A binder for this site on a CHCH domain-containing protein from Hexapoda has to solve a problem of mixed chemistry. The largely helical surface presents methionine, valine and aromatic side chains among acids and lysines, so covering the nonpolar patches risks taking water away from charged groups that then need partners.

The target sequence is: MSAVEQDPVELMLKKTGCIELHYKVQECIAETGDWRMCQDKVKEFKACMQNYVDQQTKKYANVK

The binder is a 123-residue nanobody, which starts as: EVQLVESGGGLVQPGGSLRLSCAASGFTNDFEVYSWVRQAPGKGLEWVAVILLLNGLMDYVDSVKGRFTISRDNAKKSLYLQMNSLRAEDTAVYYCARLKYIRRSRRNIIDVRGQGTLVTVSS

Nothing here has been tested at the bench: structures and effects on binding are all computed predictions. Residues are numbered sequentially along each chain, with no antibody numbering scheme. Each mutant is compared with the parent sequence, meaning the best design up to that point.

## D30W and Y101F

Introduced together, D30W and Y101F have no appreciable effect on predicted binding. In CDR1, Asp30 has no steady partner, whereas tryptophan reaches target Trp35 and Val42. In CDR3, Phe101 keeps the tyrosine's contact with target Tyr23 and adds Gln26, while binder Arg106 engages target Tyr23 and Glu27. However, binder Phe31 loses target Val25 and Val42, and binder Leu99 loses target Val9, so gains and losses may cancel. Neither mutation is kept.

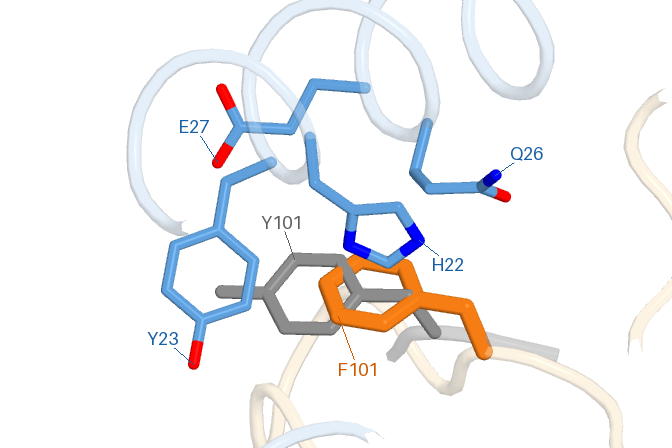
Y101F is shown with target His22, Tyr23, Gln26 and Glu27, the old side chain in gray, the new one in orange and the target's residues in blue. Dashes in these pictures mark polar contacts in a single prediction; the text counts only contacts that most of the models share.

## L57V

With L57V, modelled binding stays about level. Leu57 in CDR2 lies against target Met12 and Met49, and the shorter valine keeps both while also meeting Tyr52. This nonpolar patch appears not to need the full reach of leucine. The parent sequence is unchanged.

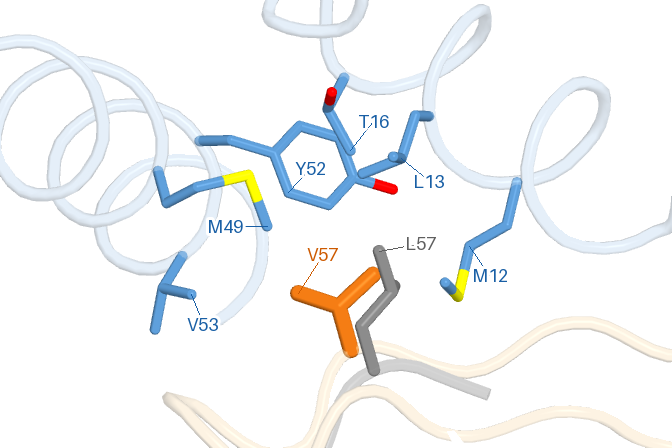
L57V is shown among target Met12, Met49 and Tyr52.

## V50F

The V50F mutant is expected to bind less well than the parent sequence. Val50 in CDR2 fits against target Pro8 and Met12, but with phenylalanine the nanobody cannot be placed reliably on the target. There are no new contacts to interpret, though a plausible reading is that the ring is too large for the space. Valine stays.

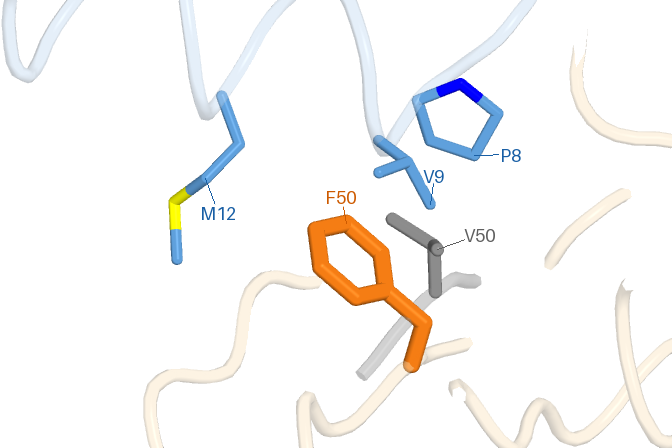
V50F is shown beside target Pro8, Val9 and Met12.

## Y101F and R107K

Combining Y101F with R107K leaves predicted binding essentially unchanged. Binder Phe101 again touches target Tyr23 and Gln26, binder Arg106 again gains target Tyr23 and Glu27, and binder Leu99 loses target Val9. Arg107 in CDR3 only grazes target Glu5 and Asp7, and lysine keeps the positive charge and a marginal approach to Asp7. These conservative changes seem tolerated, but neither is carried forward.

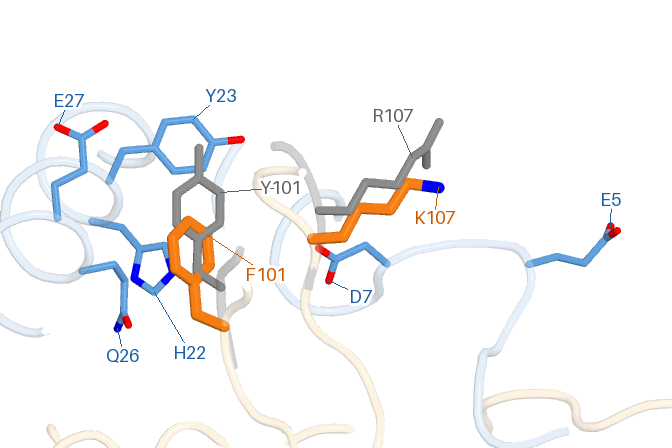
Y101F and R107K are shown with target Glu5, Asp7, Tyr23 and Gln26.

## Y101F and R103P

Given Y101F and R103P, computed binding holds roughly steady. Arg103 in CDR3 forms a salt bridge with target Glu27, which proline gives up, merely brushing Glu27 and Ala30. Binder Phe101 now spans target Tyr23, Gln26 and Glu27, and binder Arg106 takes up a salt bridge to that same glutamate. This replacement may explain why the loss costs so little. The parent sequence stands.

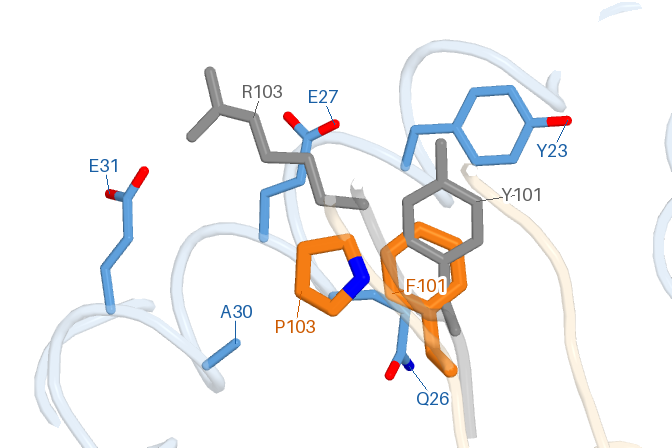
Y101F and R103P are shown near target Tyr23, Gln26, Glu27 and Ala30.

## D59F

With D59F, the mutant is expected to fall short of the parent sequence. Asp59 in CDR2 rests against target Met12 and forms a salt bridge with target Lys15. The mutant yields no trustworthy bound structure. Phenylalanine could suit a methionine neighbor but cannot form the salt bridge, so lost charge, added bulk or both may be responsible. Aspartate is retained.

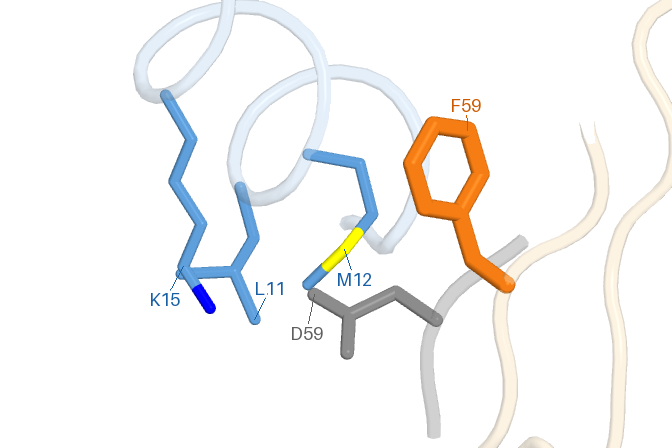
D59F is shown next to target Leu11, Met12 and Lys15.

## I51W and N108W

Together, I51W and N108W are predicted to impair binding. Ile51 in CDR2 has no consistent contact with the target, while Asn108 in CDR3 hydrogen-bonds to target Asp7, including through the backbone, and touches target Val9. With both tryptophans, the binding position becomes uncertain. One might disturb the nanobody's own packing and the other crowd a polar contact, but their effects cannot be separated. Both are dropped.

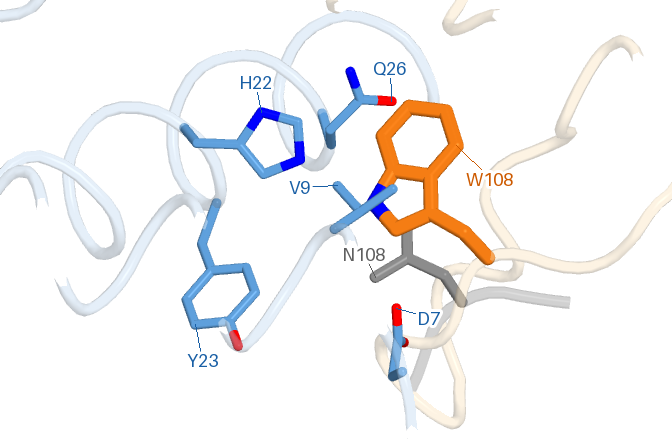
N108W is shown with target Asp7, Val9, His22 and Gln26.

## L57F

Predicted binding stays about the same with L57F. The ring keeps the leucine's contacts with target Met12 and Met49 and extends to Thr16, Tyr52 and Val53. Elsewhere, binder Phe31 loses target Val42 and binder Leu99 loses target Val9, which may offset the wider coverage. Since valine, leucine and phenylalanine fare alike, this position seems permissive toward nonpolar side chains of different sizes. Leucine remains.

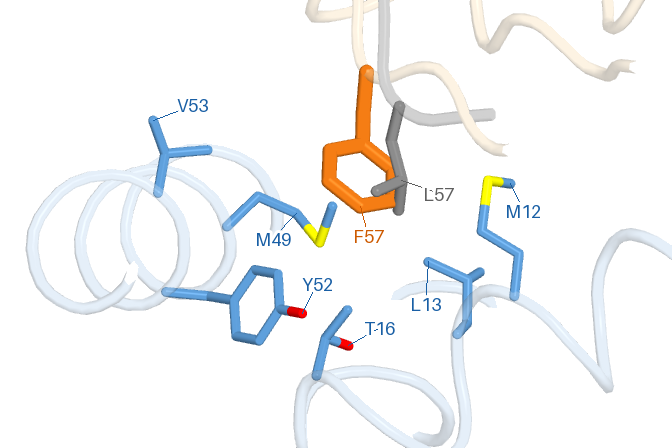
L57F is shown among target Met12, Thr16, Met49, Tyr52 and Val53.

## F31L and L52K

The mutant carrying F31L and L52K is expected to bind more weakly than the parent sequence. Phe31 in CDR1 sits among target Val25, Ile29, Trp35 and Val42, and Leu52 in CDR2 meets target Phe45. No dependable arrangement emerges for the mutant. Shrinking the aromatic residue and bringing a charge to a nonpolar surface are both plausible penalties, and neither mutation is kept.

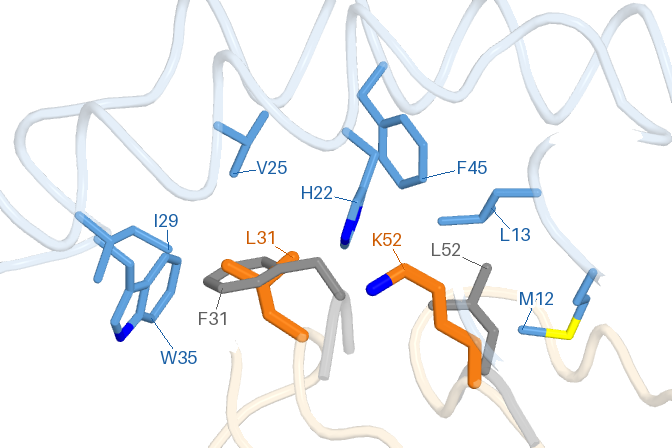
F31L and L52K are shown with target Val25, Ile29, Trp35 and Phe45.

## V33W and R103V

When introduced together, V33W and R103V improve predicted binding. Val33 in CDR1 touches only target Val9, whereas tryptophan also reaches Met12 and hydrogen-bonds to His22. Binder Val103 gives up the arginine's salt bridge and just skims target Gln26, Glu27 and Ala30.

The surrounding contacts adjust as well. Binder Phe31 and Tyr101 gain target His22 and binder Asp30 gains target Trp35, while binder Phe31, Val50 and Leu52 lose target Val42, Met12 and Phe45, respectively. An indole offers both nonpolar surface and a hydrogen-bond donor, which could suit this spot, but the gain cannot be assigned to either mutation alone. This mutant becomes the parent sequence.

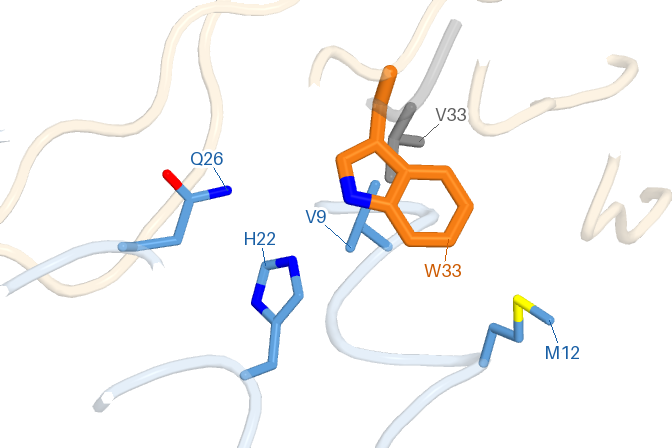
V33W is shown with target Val9, Met12, His22 and Gln26.

## R107F

Modelled binding drops with R107F. Binder Arg107 is only in glancing contact with target Asp7, and phenylalanine settles more closely against it. An aromatic ring is a poor partner for a carboxylate, so the closer contact may fail to replace the arginine's electrostatic attraction. Arginine stays.

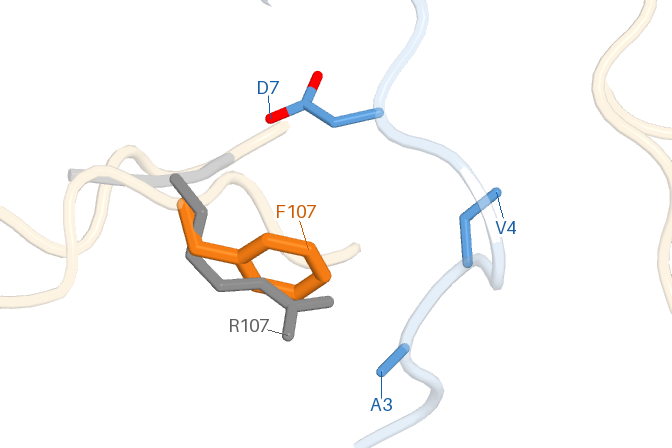
R107F is shown beside target Ala3, Val4 and Asp7.

## W33I and N108F

Given W33I and N108F, the mutant is expected to trail the parent sequence. Binder Ile33 keeps target Val9 but loses Met12 and the hydrogen bond to His22. Binder Phe108 spreads to target His22 and Gln26 and keeps the backbone hydrogen bond to Asp7, but lacks the asparagine's side-chain bond. Lost polar pairing at either position could contribute, and the pair is set aside.

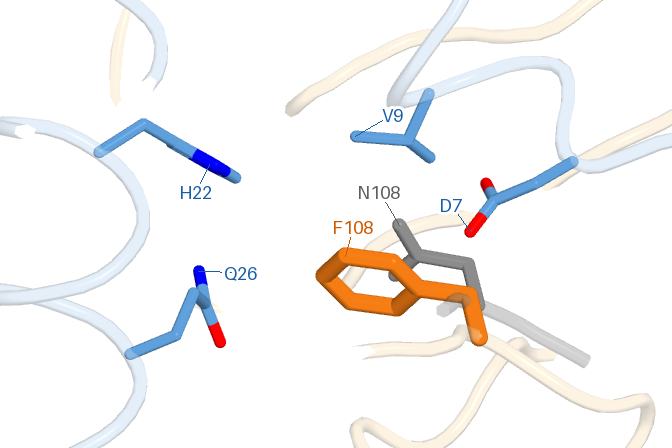
N108F is shown with target Asp7, Val9, His22 and Gln26.

## F31W and R106K

Introducing F31W with R106K weakens predicted binding. In the parent sequence, Phe31 contacts target His22, Val25, Gln26, Ile29 and Phe45. Tryptophan keeps only Ile29 and Phe45 of these and adds target Val42. Binder Arg106 lies against target Tyr23 and pairs with Glu27, but lysine holds neither despite its like charge. A poorer ring fit or the lost salt bridge could account for the result, and neither mutation is retained.

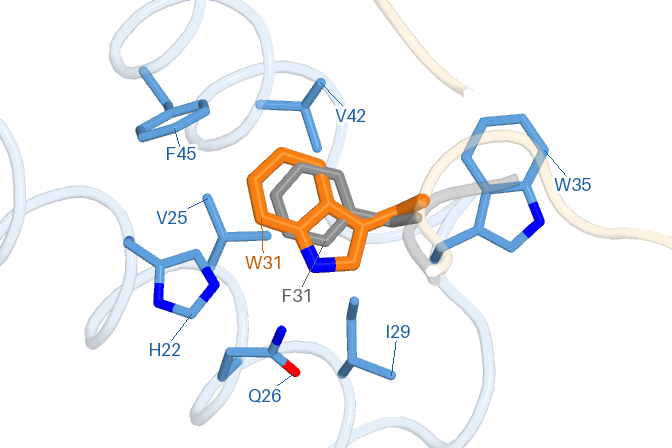
F31W is shown among target His22, Val25, Ile29, Val42 and Phe45.

## W33F and R106L

With W33F and R106L, computed binding falls. Binder Phe33 touches target Val9, Met12 and Leu13 but has no donor for His22, and binder Leu106 loses the arginine's hold on target Tyr23 and Glu27. The nanobody also shifts, drawing its Phe31 away from target His22 and Phe45. With so much changing at once, no single cause stands out. The parent sequence is kept.

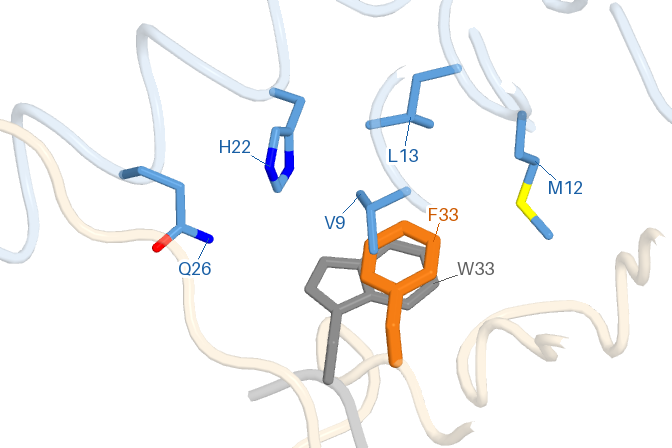
W33F is shown with target Val9, Met12, Leu13 and His22.

## N108F

Carrying N108F alone, the mutant is expected to bind less well than the parent sequence. Phenylalanine preserves the contacts with target Asp7 and Val9 and the backbone hydrogen bond, and it adds target His22. What disappears is the asparagine's side-chain hydrogen bond to Asp7. Because this mutation is isolated, it suggests that a small polar partner is worth more here than added ring surface. Asparagine stays.

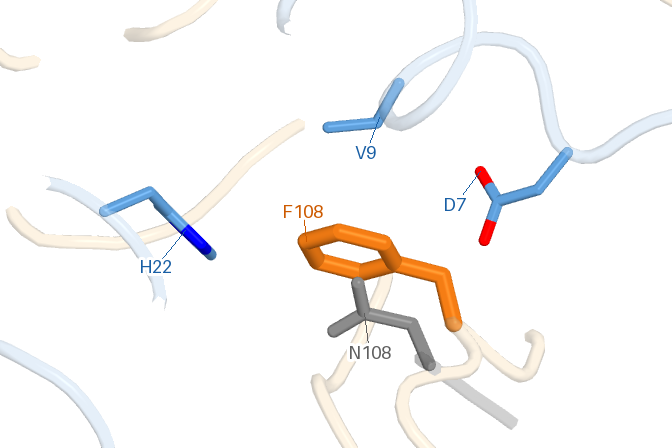
N108F is shown beside target Asp7, Val9 and His22.

## D30I and N108R

The combination of D30I and N108R is predicted to impair binding. Binder Ile30 touches target Trp35, as the aspartate does. Binder Arg108 trades the hydrogen bonds to target Asp7 for a salt bridge, while binder Arg106 loses target Tyr23 and Glu27. Opposite charge may be no substitute for the asparagine's geometry, although D30I could share the responsibility. Neither is carried forward.

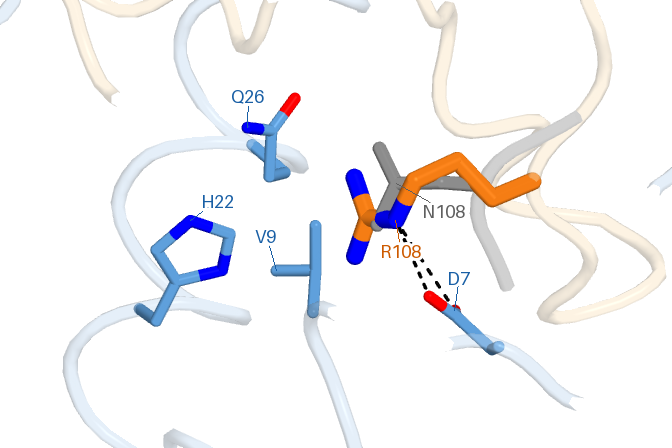
N108R is shown with target Asp7, Val9, His22 and Gln26.

## W33V and L99M

Given W33V and L99M, predicted binding rises. Binder position 33 returns to valine, giving up the hydrogen bond to target His22 but still touching Val9 and Met12. In CDR3, Leu99 hardly reaches target Pro8 and Val9, whereas the longer, more flexible methionine rests against Val9.

The nanobody also repositions. Its Asp30 leaves target Trp35 for a salt bridge with target Lys46, its Phe31 gains target Val42 and exchanges packing against His22 for a backbone hydrogen bond, and its Leu57 loses target Met49. The smaller valine and longer methionine may fit well together around target Val9, though neither is tested alone. This mutant, still carrying R103V, becomes the parent sequence.

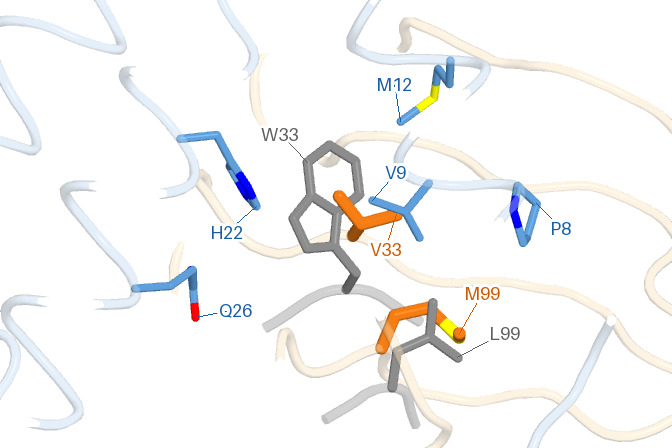
W33V and L99M are shown with target Pro8, Val9, Met12 and His22.

## M58S

The M58S mutant is expected to surpass the parent sequence in binding. Met58 in CDR2 makes only faint contact with target Met12 and Lys15, and serine only with Met12. The contacts do not explain the gain, though a small polar residue might favor a useful loop conformation. M58S joins the parent sequence.

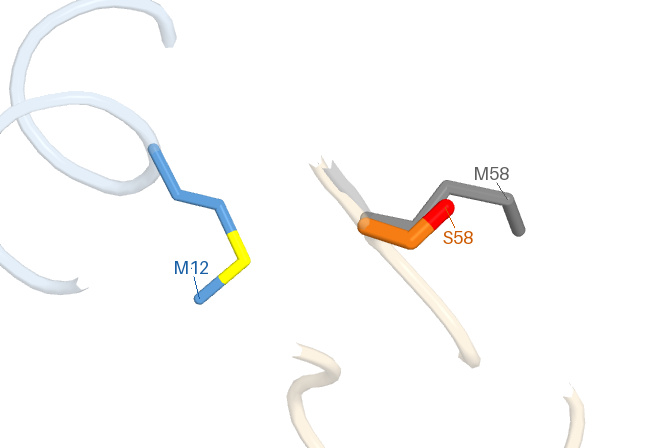
M58S is shown near target Met12.

## R107G

When introduced into this binder, R107G severely impairs predicted binding. Arginine and glycine both scarcely touch target Asp7, so direct contacts do not account for so large a loss. Glycine may loosen CDR3, and it removes a positive charge near an acidic stretch of the target. A role for charge would fit both the setback with phenylalanine and the tolerance of lysine alongside Y101F. Arginine is retained.

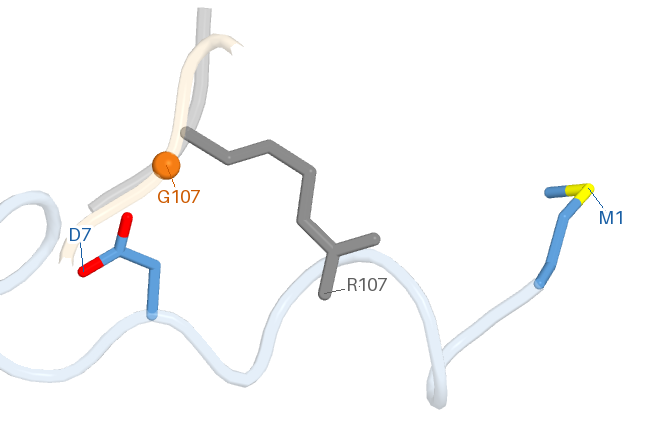
R107G is shown with target Met1 and Asp7.

## The resulting design

The best design overall carries M58S, L99M and R103V relative to the start: EVQLVESGGGLVQPGGSLRLSCAASGFTNDFEVYSWVRQAPGKGLEWVAVILLLNGLSDYVDSVKGRFTISRDNAKKSLYLQMNSLRAEDTAVYYCARMKYIVRSRRNIIDVRGQGTLVTVSS

It is predicted to bind far better than the starting nanobody, although confidence in its modelled interface is only moderate.

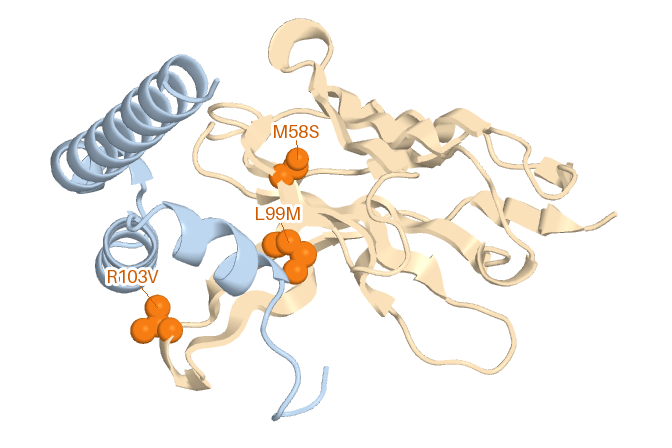
The whole final complex is shown with the target in pale blue, the binder in pale orange and the side chains that differ from the start as orange spheres.

## What this target wants from a binder

The predictions favor a nonpolar core of moderately sized side chains. Binder Phe31 covers target Val25, Ile29, Val42 and Phe45, while binder Leu52 and Leu54 meet the target helix bearing Phe45 and Met49. Binder Val33, Val50 and Met99, with framework Trp47, surround target Pro8, Val9 and Met12. Tryptophan at binder position 33 is workable, but valine combined with Met99 fares better. Binder position 57 accepts smaller or larger nonpolar residues without clear benefit.

Around that core, the models favor specific polar partners: binder Asn108 for target Asp7 and binder Asp59 for target Lys15, with binder Asp30 also pairing with target Lys46 in the final structure. They prefer serine to methionine at binder position 58 and support a positive residue at 107, although neither makes much contact. A salt bridge from binder position 103 appears dispensable.

The predictions argue against phenylalanine at binder positions 50, 59, 107 and 108, and especially against glycine at 107. Replacing binder Phe31 or Arg106, or introducing I51W or L52K, also looks unfavorable, though only paired mutations support that. Wider contact alone is a poor guide on this target, particularly when it costs a well-placed hydrogen bond or charge.